The target is a restriction endonuclease from Actinomycetota, or possibly one domain of it: MITVTEELRNFAREHATKRMEFEFDRFGLDQTRRHSMIAMGTIGQLAFKQFLEMNQVDFEFQLQAGKFDDFDFVINGHIVEIKTSGYGNGSGWKDLNAIYNSSQLKQAVSKKYFCSVQVFVNGYHRSDKTFDLDNCTTATIAGWIKIEDISAYKPIQLPFSLAHLIPLSELNEIQSLLKL

The starting design is a minibinder of 73 residues: QDLPEDLQEAVDKAMKEHADELQDEYYYLYQEDPDSDEDMEFIINFRFKGKTYRLDITVDKNGKIISLKVYEV

Computed backbone of the complex, before any changes:
Amino acid sequence: MITVTEELRNFAREHATKRMEFEFDRFGLDQTRRHSMIAMGTIGQLAFKQFLEMNQVDFEFQLQAGKFDDFDFVINGHIVEIKTSGYGNGSGWKDLNAIYNSSQLKQAVSKKYFCSVQVFVNGYHRSDKTFDLDNCTTATIAGWIKIEDISAYKPIQLPFSLAHLIPLSELNEIQSLLKL
Amino acid sequence: QDLPEDLQEAVDKAMKEHADELQDEYYYLYQEDPDSDEDMEFIINFRFKGKTYRLDITVDKNGKIISLKVYEV
């Protein structure tokens, strides 16, 4: 569990604002929701960065242009993706699945990603589908999975596309990522 | 809903462009209450020929898209 400080929230807010300024395409979500979703993703990446720093891991950030993911981590030559999700309460997150859409898996293979790290943050309100950045105080790194292992979870048809469901209990424990 | 062919193509494109976001929202709503009988509502905006449109999507309790409604905004 990583504490999300006011400094991290401020950075995520400013980063989301700058990213919105440089994007030319309109988003499907309204501008406020899109800003908050970018901020949420940034918090997840900063929490993972803090985890690596606390464990004295050497890593690189890859700064992405506005049409790419915000940050990719490189740890000992391995490209590490960060997926961030919100949750409304803490009691049920271990009973959840991580979802990995088939289109995302195709992109991850094409981009030669080594693994995906699942991060959960508080402050997401499911009733109105908004992220309340000002009340985001904690991030939890639930675990990781190799991109090559995701296909072992047979895709199922969900309303918007095929997706792989990975039980959070079957993710690799995050401490094992430190041995890359 | 019968739409002009070019607008229907724009709707299909918007759905595809936002499929991952819509799927994530759907699945986390579903996991919160998998026994719910309530329909789930999703809204996206898209641009087409210089205008902004709103797409309202309804998904039933069985995960089936049962309504797509398009409005100019």

The site combines nonpolar patches with several basic side chains. The binder's first helix supplies most of the interface, lying across target L96, I99 and N101 and reaching target R33, R126 and K129. A target loop carrying P159 and F160 nestles between this helix and the binder's strands, while the first strand meets the backbone of target G28. All structures and binding effects described here, however reasonable they look, are computed rather than measured.

Round 1 swaps E to K at position 25. Introduced into the binder, this swap gives a predicted affinity that is severely compromised. Binder E25, in the first helix, forms a salt bridge with target R33 and rests against target K129. The lysine variant cannot be placed reliably on the target, plausibly because it brings a positive charge between two basic residues. The starting design remains the running best.

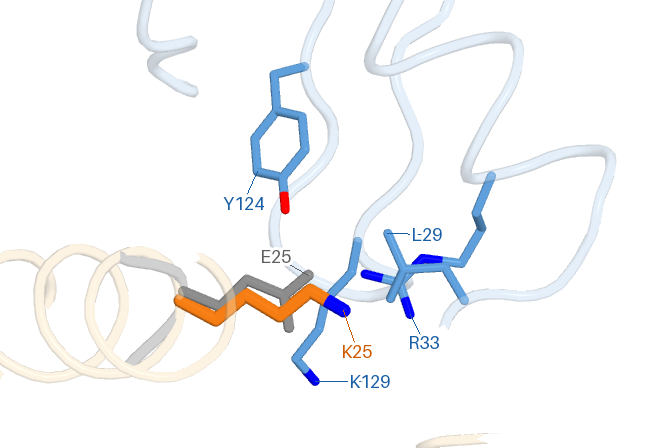
E to K at position 25, overlaid on the earlier pose, with the old side chain in gray, the new one in orange and target L29, R33, Y124 and K129 in blue. Dashes in these pictures mark polar contacts in a single prediction; some don't hold up in repeat predictions, and the text doesn't count them.

In round 2, D to Y at position 24 is likely a major setback. The aspartate only grazes target I99 and N101, whereas the tyrosine lies against both and hydrogen bonds to target K83, Q104 and the I99 backbone. Binder Y27, Y28 and F42, however, lose packing against target N97, F120 and K129, respectively. The bulky ring may make its own contacts at the expense of the surrounding fit. D24 stays.

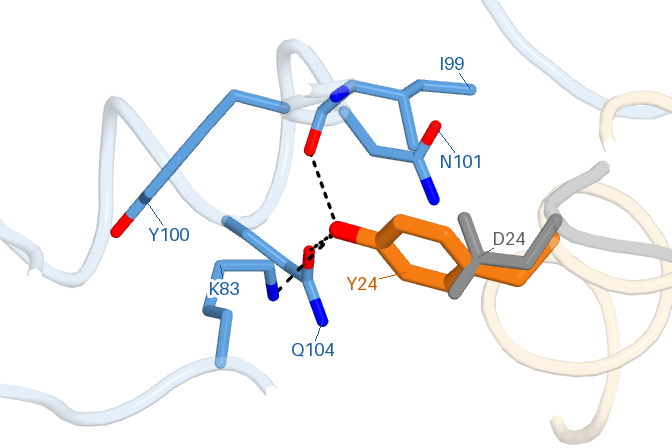
D to Y at position 24, beside target K83, I99, N101 and Q104.

Round 3 combines Q to N at position 23 with I to L at position 44. The binder with these swaps should bind the target more avidly than the running best, according to the prediction. The shorter amide keeps the hydrogen bonds to target S161 and the F160 backbone, leaves target I99 and adds a hydrogen bond to target N101, as does the backbone of binder D20. In the first strand, either residue at position 44 merely brushes target G28. Neither swap can be credited separately here, and both are carried forward.

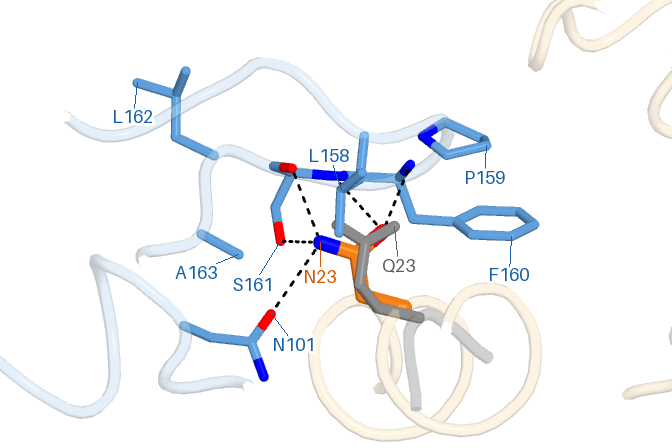
Q to N at position 23, beside target N101, L158, F160 and S161.

Round 4 swaps Y to M at position 28, and the predicted outcome is, in a word, better. The tyrosine hydrogen bonds to target S85 and contacts target I99, F120 and R126. Methionine instead settles against target M37, G86 and Y124, while binder D33 comes into contact with target R126. A flexible, nonpolar chain seems to fit this recess well enough to outweigh the lost hydrogen bond. M28 joins the running best.

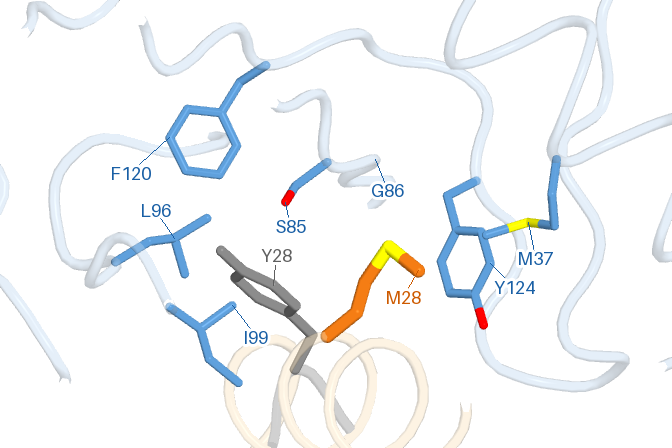
Y to M at position 28, among target M37, S85, G86, F120 and Y124.

Round 5 pairs N to Q at position 23 with L to E at position 29. With these in place, the binder is expected to match the running best. Binder E29 gives up leucine's contact with target Y124 and forms salt bridges with target R126 and K129, while binder Q23 loses the hydrogen bond to target N101. The swaps may offset each other, or each may matter little. Neither is kept.

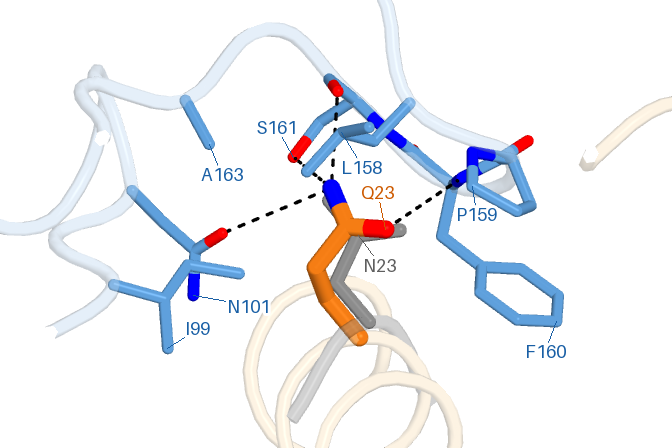
N to Q at position 23, near target I99, N101, F160 and S161.

Introduced in round 6, E to N at position 32 gives a computed affinity that is improved. At this end of the helix, the glutamate touches target Y87 and R126 and hydrogen bonds to the backbone of target G88. Asparagine bonds to the backbones of both G86 and G88 and reaches target Y124, and neighboring binder D33 gains a salt bridge with target R126. A short amide that both donates and accepts hydrogen bonds probably suits this exposed backbone. N32 is carried forward.

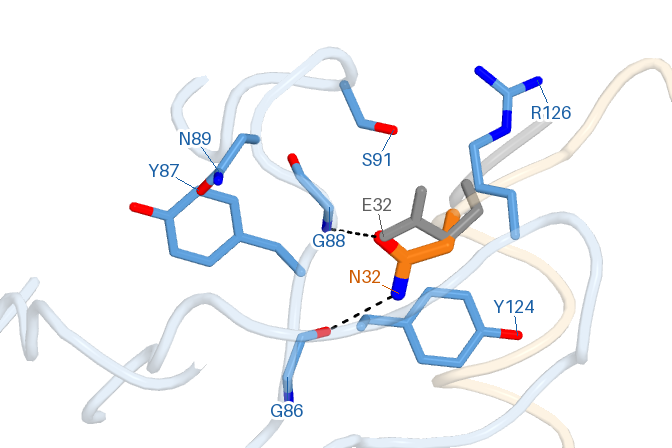
E to N at position 32, beside target G86, Y87, G88, Y124 and R126.

In round 7, N to M at position 32 is likely a wash. Methionine forfeits the hydrogen bonds to the target glycines but lies along target G86, Y87, Y124 and R126. The salt bridges from binder D33 and E38 to target R126 and K129 also disappear, while binder L29 gains contact with R126. Broader packing may compensate for the polar losses. The running best keeps N32.

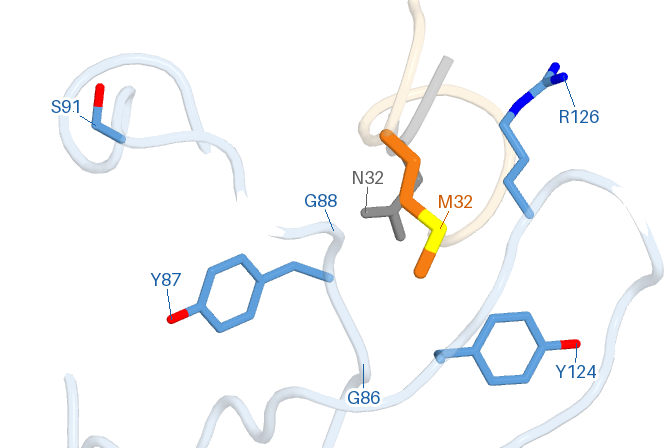
N to M at position 32, with target G86, Y87, Y124 and R126.

Round 8 swaps N to Q at position 23 on its own. As modelled, this binder should bind about as avidly as the running best. Glutamine preserves the hydrogen bonds to target F160 and S161, although those from binder position 23 and the D20 backbone to target N101 are lost. Either amide therefore seems adequate, which hints that L44 contributed in round 3, though that swap is not isolated. N23 stays.

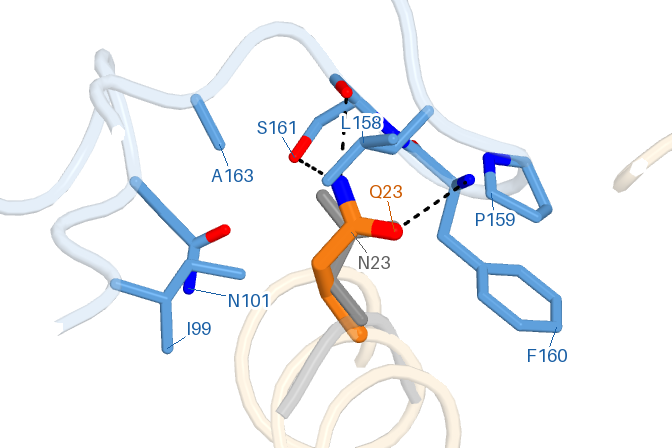
N to Q at position 23, with target N101, L158, F160 and S161.

In round 9, the one-word forecast for N to V at position 23 is worse. Valine still touches target N101 and L158, but its side chain cannot hydrogen bond to N101, S161 or the F160 backbone. Binder A19 also loses contact with target F160. Since glutamine is tolerated here, the missing bonds to the F160 and S161 segment are the likeliest cause. The swap is dropped.

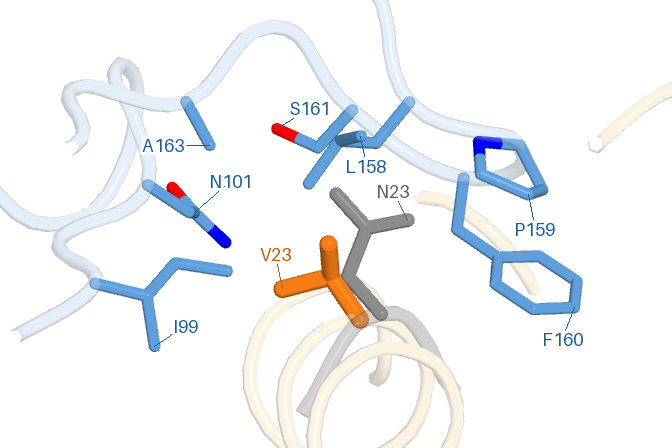
N to V at position 23, near target N101, L158, F160 and S161.

With E to D at position 21 in place, the round 10 binder is predicted to perform on a par with the running best. Both acids lean against target L29, and no other contact changes. Side-chain length appears to matter little at this point on the helix, and E21 is retained.

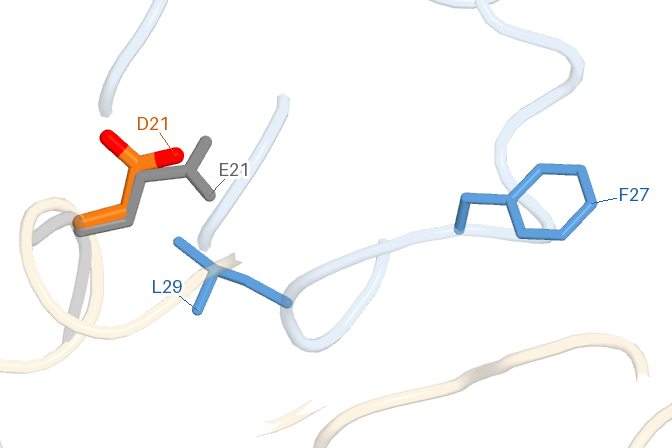
E to D at position 21, beside target F27 and L29.

Round 11 introduces L to A at position 29, giving a modelled affinity that is conserved. The binder's leucine contacts target Y124 and K129. Alanine sits against target R126 and K129 and hydrogen bonds through its backbone to Y124 and R126, but binder N32 and D33 lose their polar links to R126. A closer approach of the backbone may make up for the smaller side chain. The running best is unchanged.

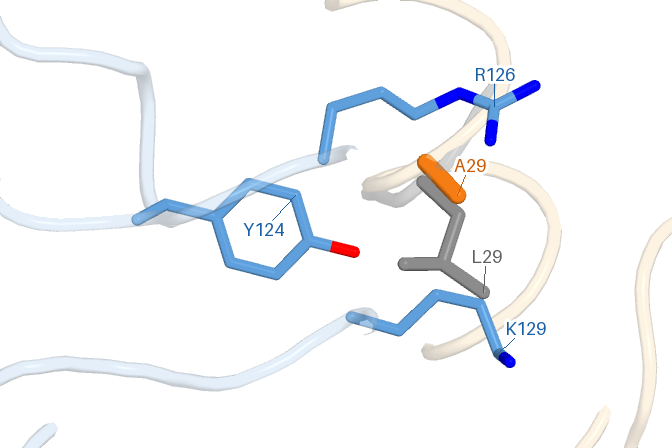
L to A at position 29, next to target Y124, R126 and K129.

In round 12, Y to N at position 26 is likely a setback. Both residues touch target P159, and the only other change is a new contact between binder M28 and target S85, so the contacts do not explain the result. One possibility is that an aromatic ring covers the proline, or supports the binder's own fold, better than a small amide. Y26 stays.

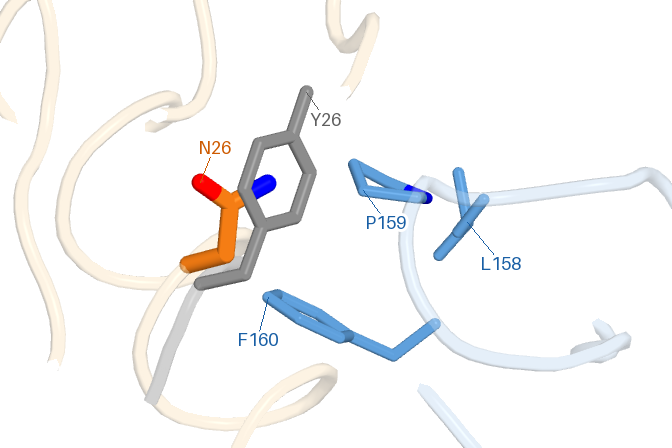
Y to N at position 26, beside target L158, P159 and F160.

Round 13 swaps N to L at position 45, and the binder is expected to bind as avidly as the running best. The backbone hydrogen bond between this strand residue and target G28 is lost, and leucine only skims the target stretch from D25 to D30. Binder R47 meanwhile picks up contact with target D25. The backbone pairing appears dispensable or readily compensated, but the swap is not adopted.

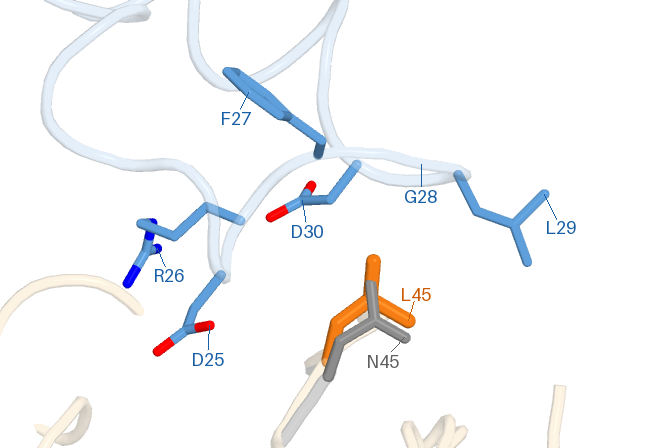
N to L at position 45, along target residues D25 through D30.

Round 14 combines L to H at position 22 with L to F at position 44. Put briefly, the prediction is far worse. Binder L22 spans target L29 and F160, and binder L44 now rests on target G28 and L29. With both replaced, no dependable binding mode emerges. A polar histidine in a nonpolar cluster or crowding by phenylalanine could be responsible, and the two cannot be told apart. Both leucines remain.

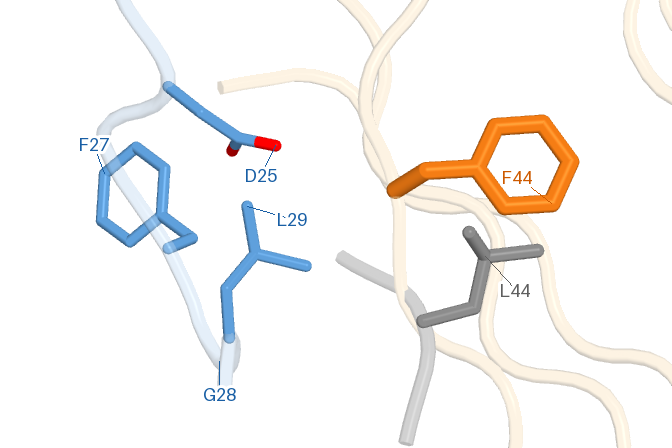
L to F at position 44, near target D25, F27, G28 and L29.

In round 15, with E to L at position 21 in place, the binder is predicted to match the running best. Leucine meets target L29 just as glutamate does. Together with the aspartate result, this suggests that the position needs no charge and gains little from added nonpolar surface. E21 is kept.

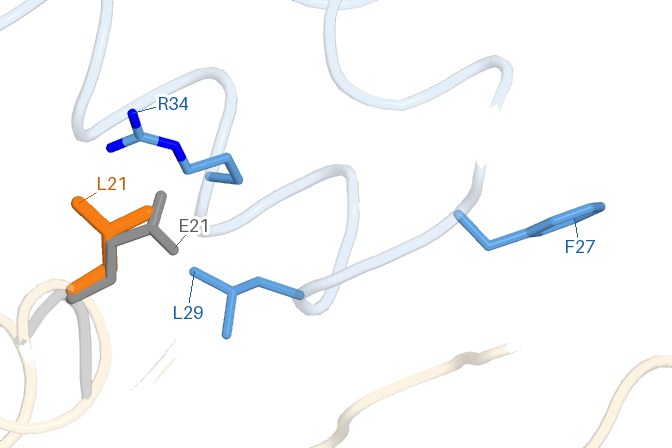
E to L at position 21, with target F27, L29 and R34.

Introduced in round 16, D to N at position 39 leaves the computed affinity essentially conserved. The aspartate, in a binder loop, lies at the fringe of target K129, and the asparagine variant reaches that lysine through a backbone hydrogen bond. Such a peripheral contact probably adds little, and D39 stays.

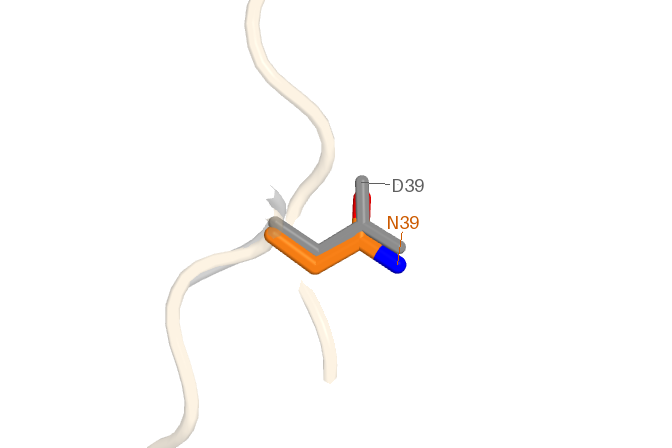
D to N at position 39, with no target residue near enough to be drawn.

The overall best is the design from round 6, which is predicted to be far better than the start. It carries Q to N at position 23, Y to M at position 28, E to N at position 32 and I to L at position 44.

Its sequence is: QDLPEDLQEAVDKAMKEHADELNDEYYMLYQNDPDSDEDMEFILNFRFKGKTYRLDITVDKNGKIISLKVYEV

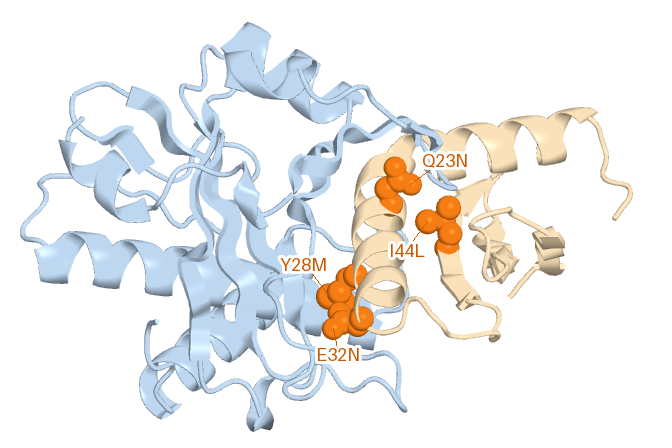
The whole final complex, with the target in pale blue, the binder in pale orange and the side chains that differ from the start as orange spheres.

Against this target, the predictions favor a helix that combines well-placed hydrogen bonds with compact nonpolar packing. Binder position 23 does best with an amide, N or Q, that can bond to target S161 and the F160 backbone. Position 28 favors methionine over tyrosine near target M37 and Y124, and position 26 favors tyrosine over asparagine against target P159. Position 32 prefers an uncharged residue, N or M, beside target G86 and Y87. Acids at positions 24 and 25 complement target K83 and R33. Leucines at positions 22 and 44 cover target L29, and L22 joins binder M15, F42, I57, V59 and I65 around target F160, although those five are not varied.

Binder positions 21, 29, 39 and 45 tolerate the swaps tried, without predicted benefit. The predictions disfavor a positive charge at position 25, a bulky ring at position 24, valine in place of the amide at position 23, and histidine at position 22 together with phenylalanine at position 44. Extra contacts at one position are no guarantee of stronger predicted binding, particularly when neighboring residues lose theirs.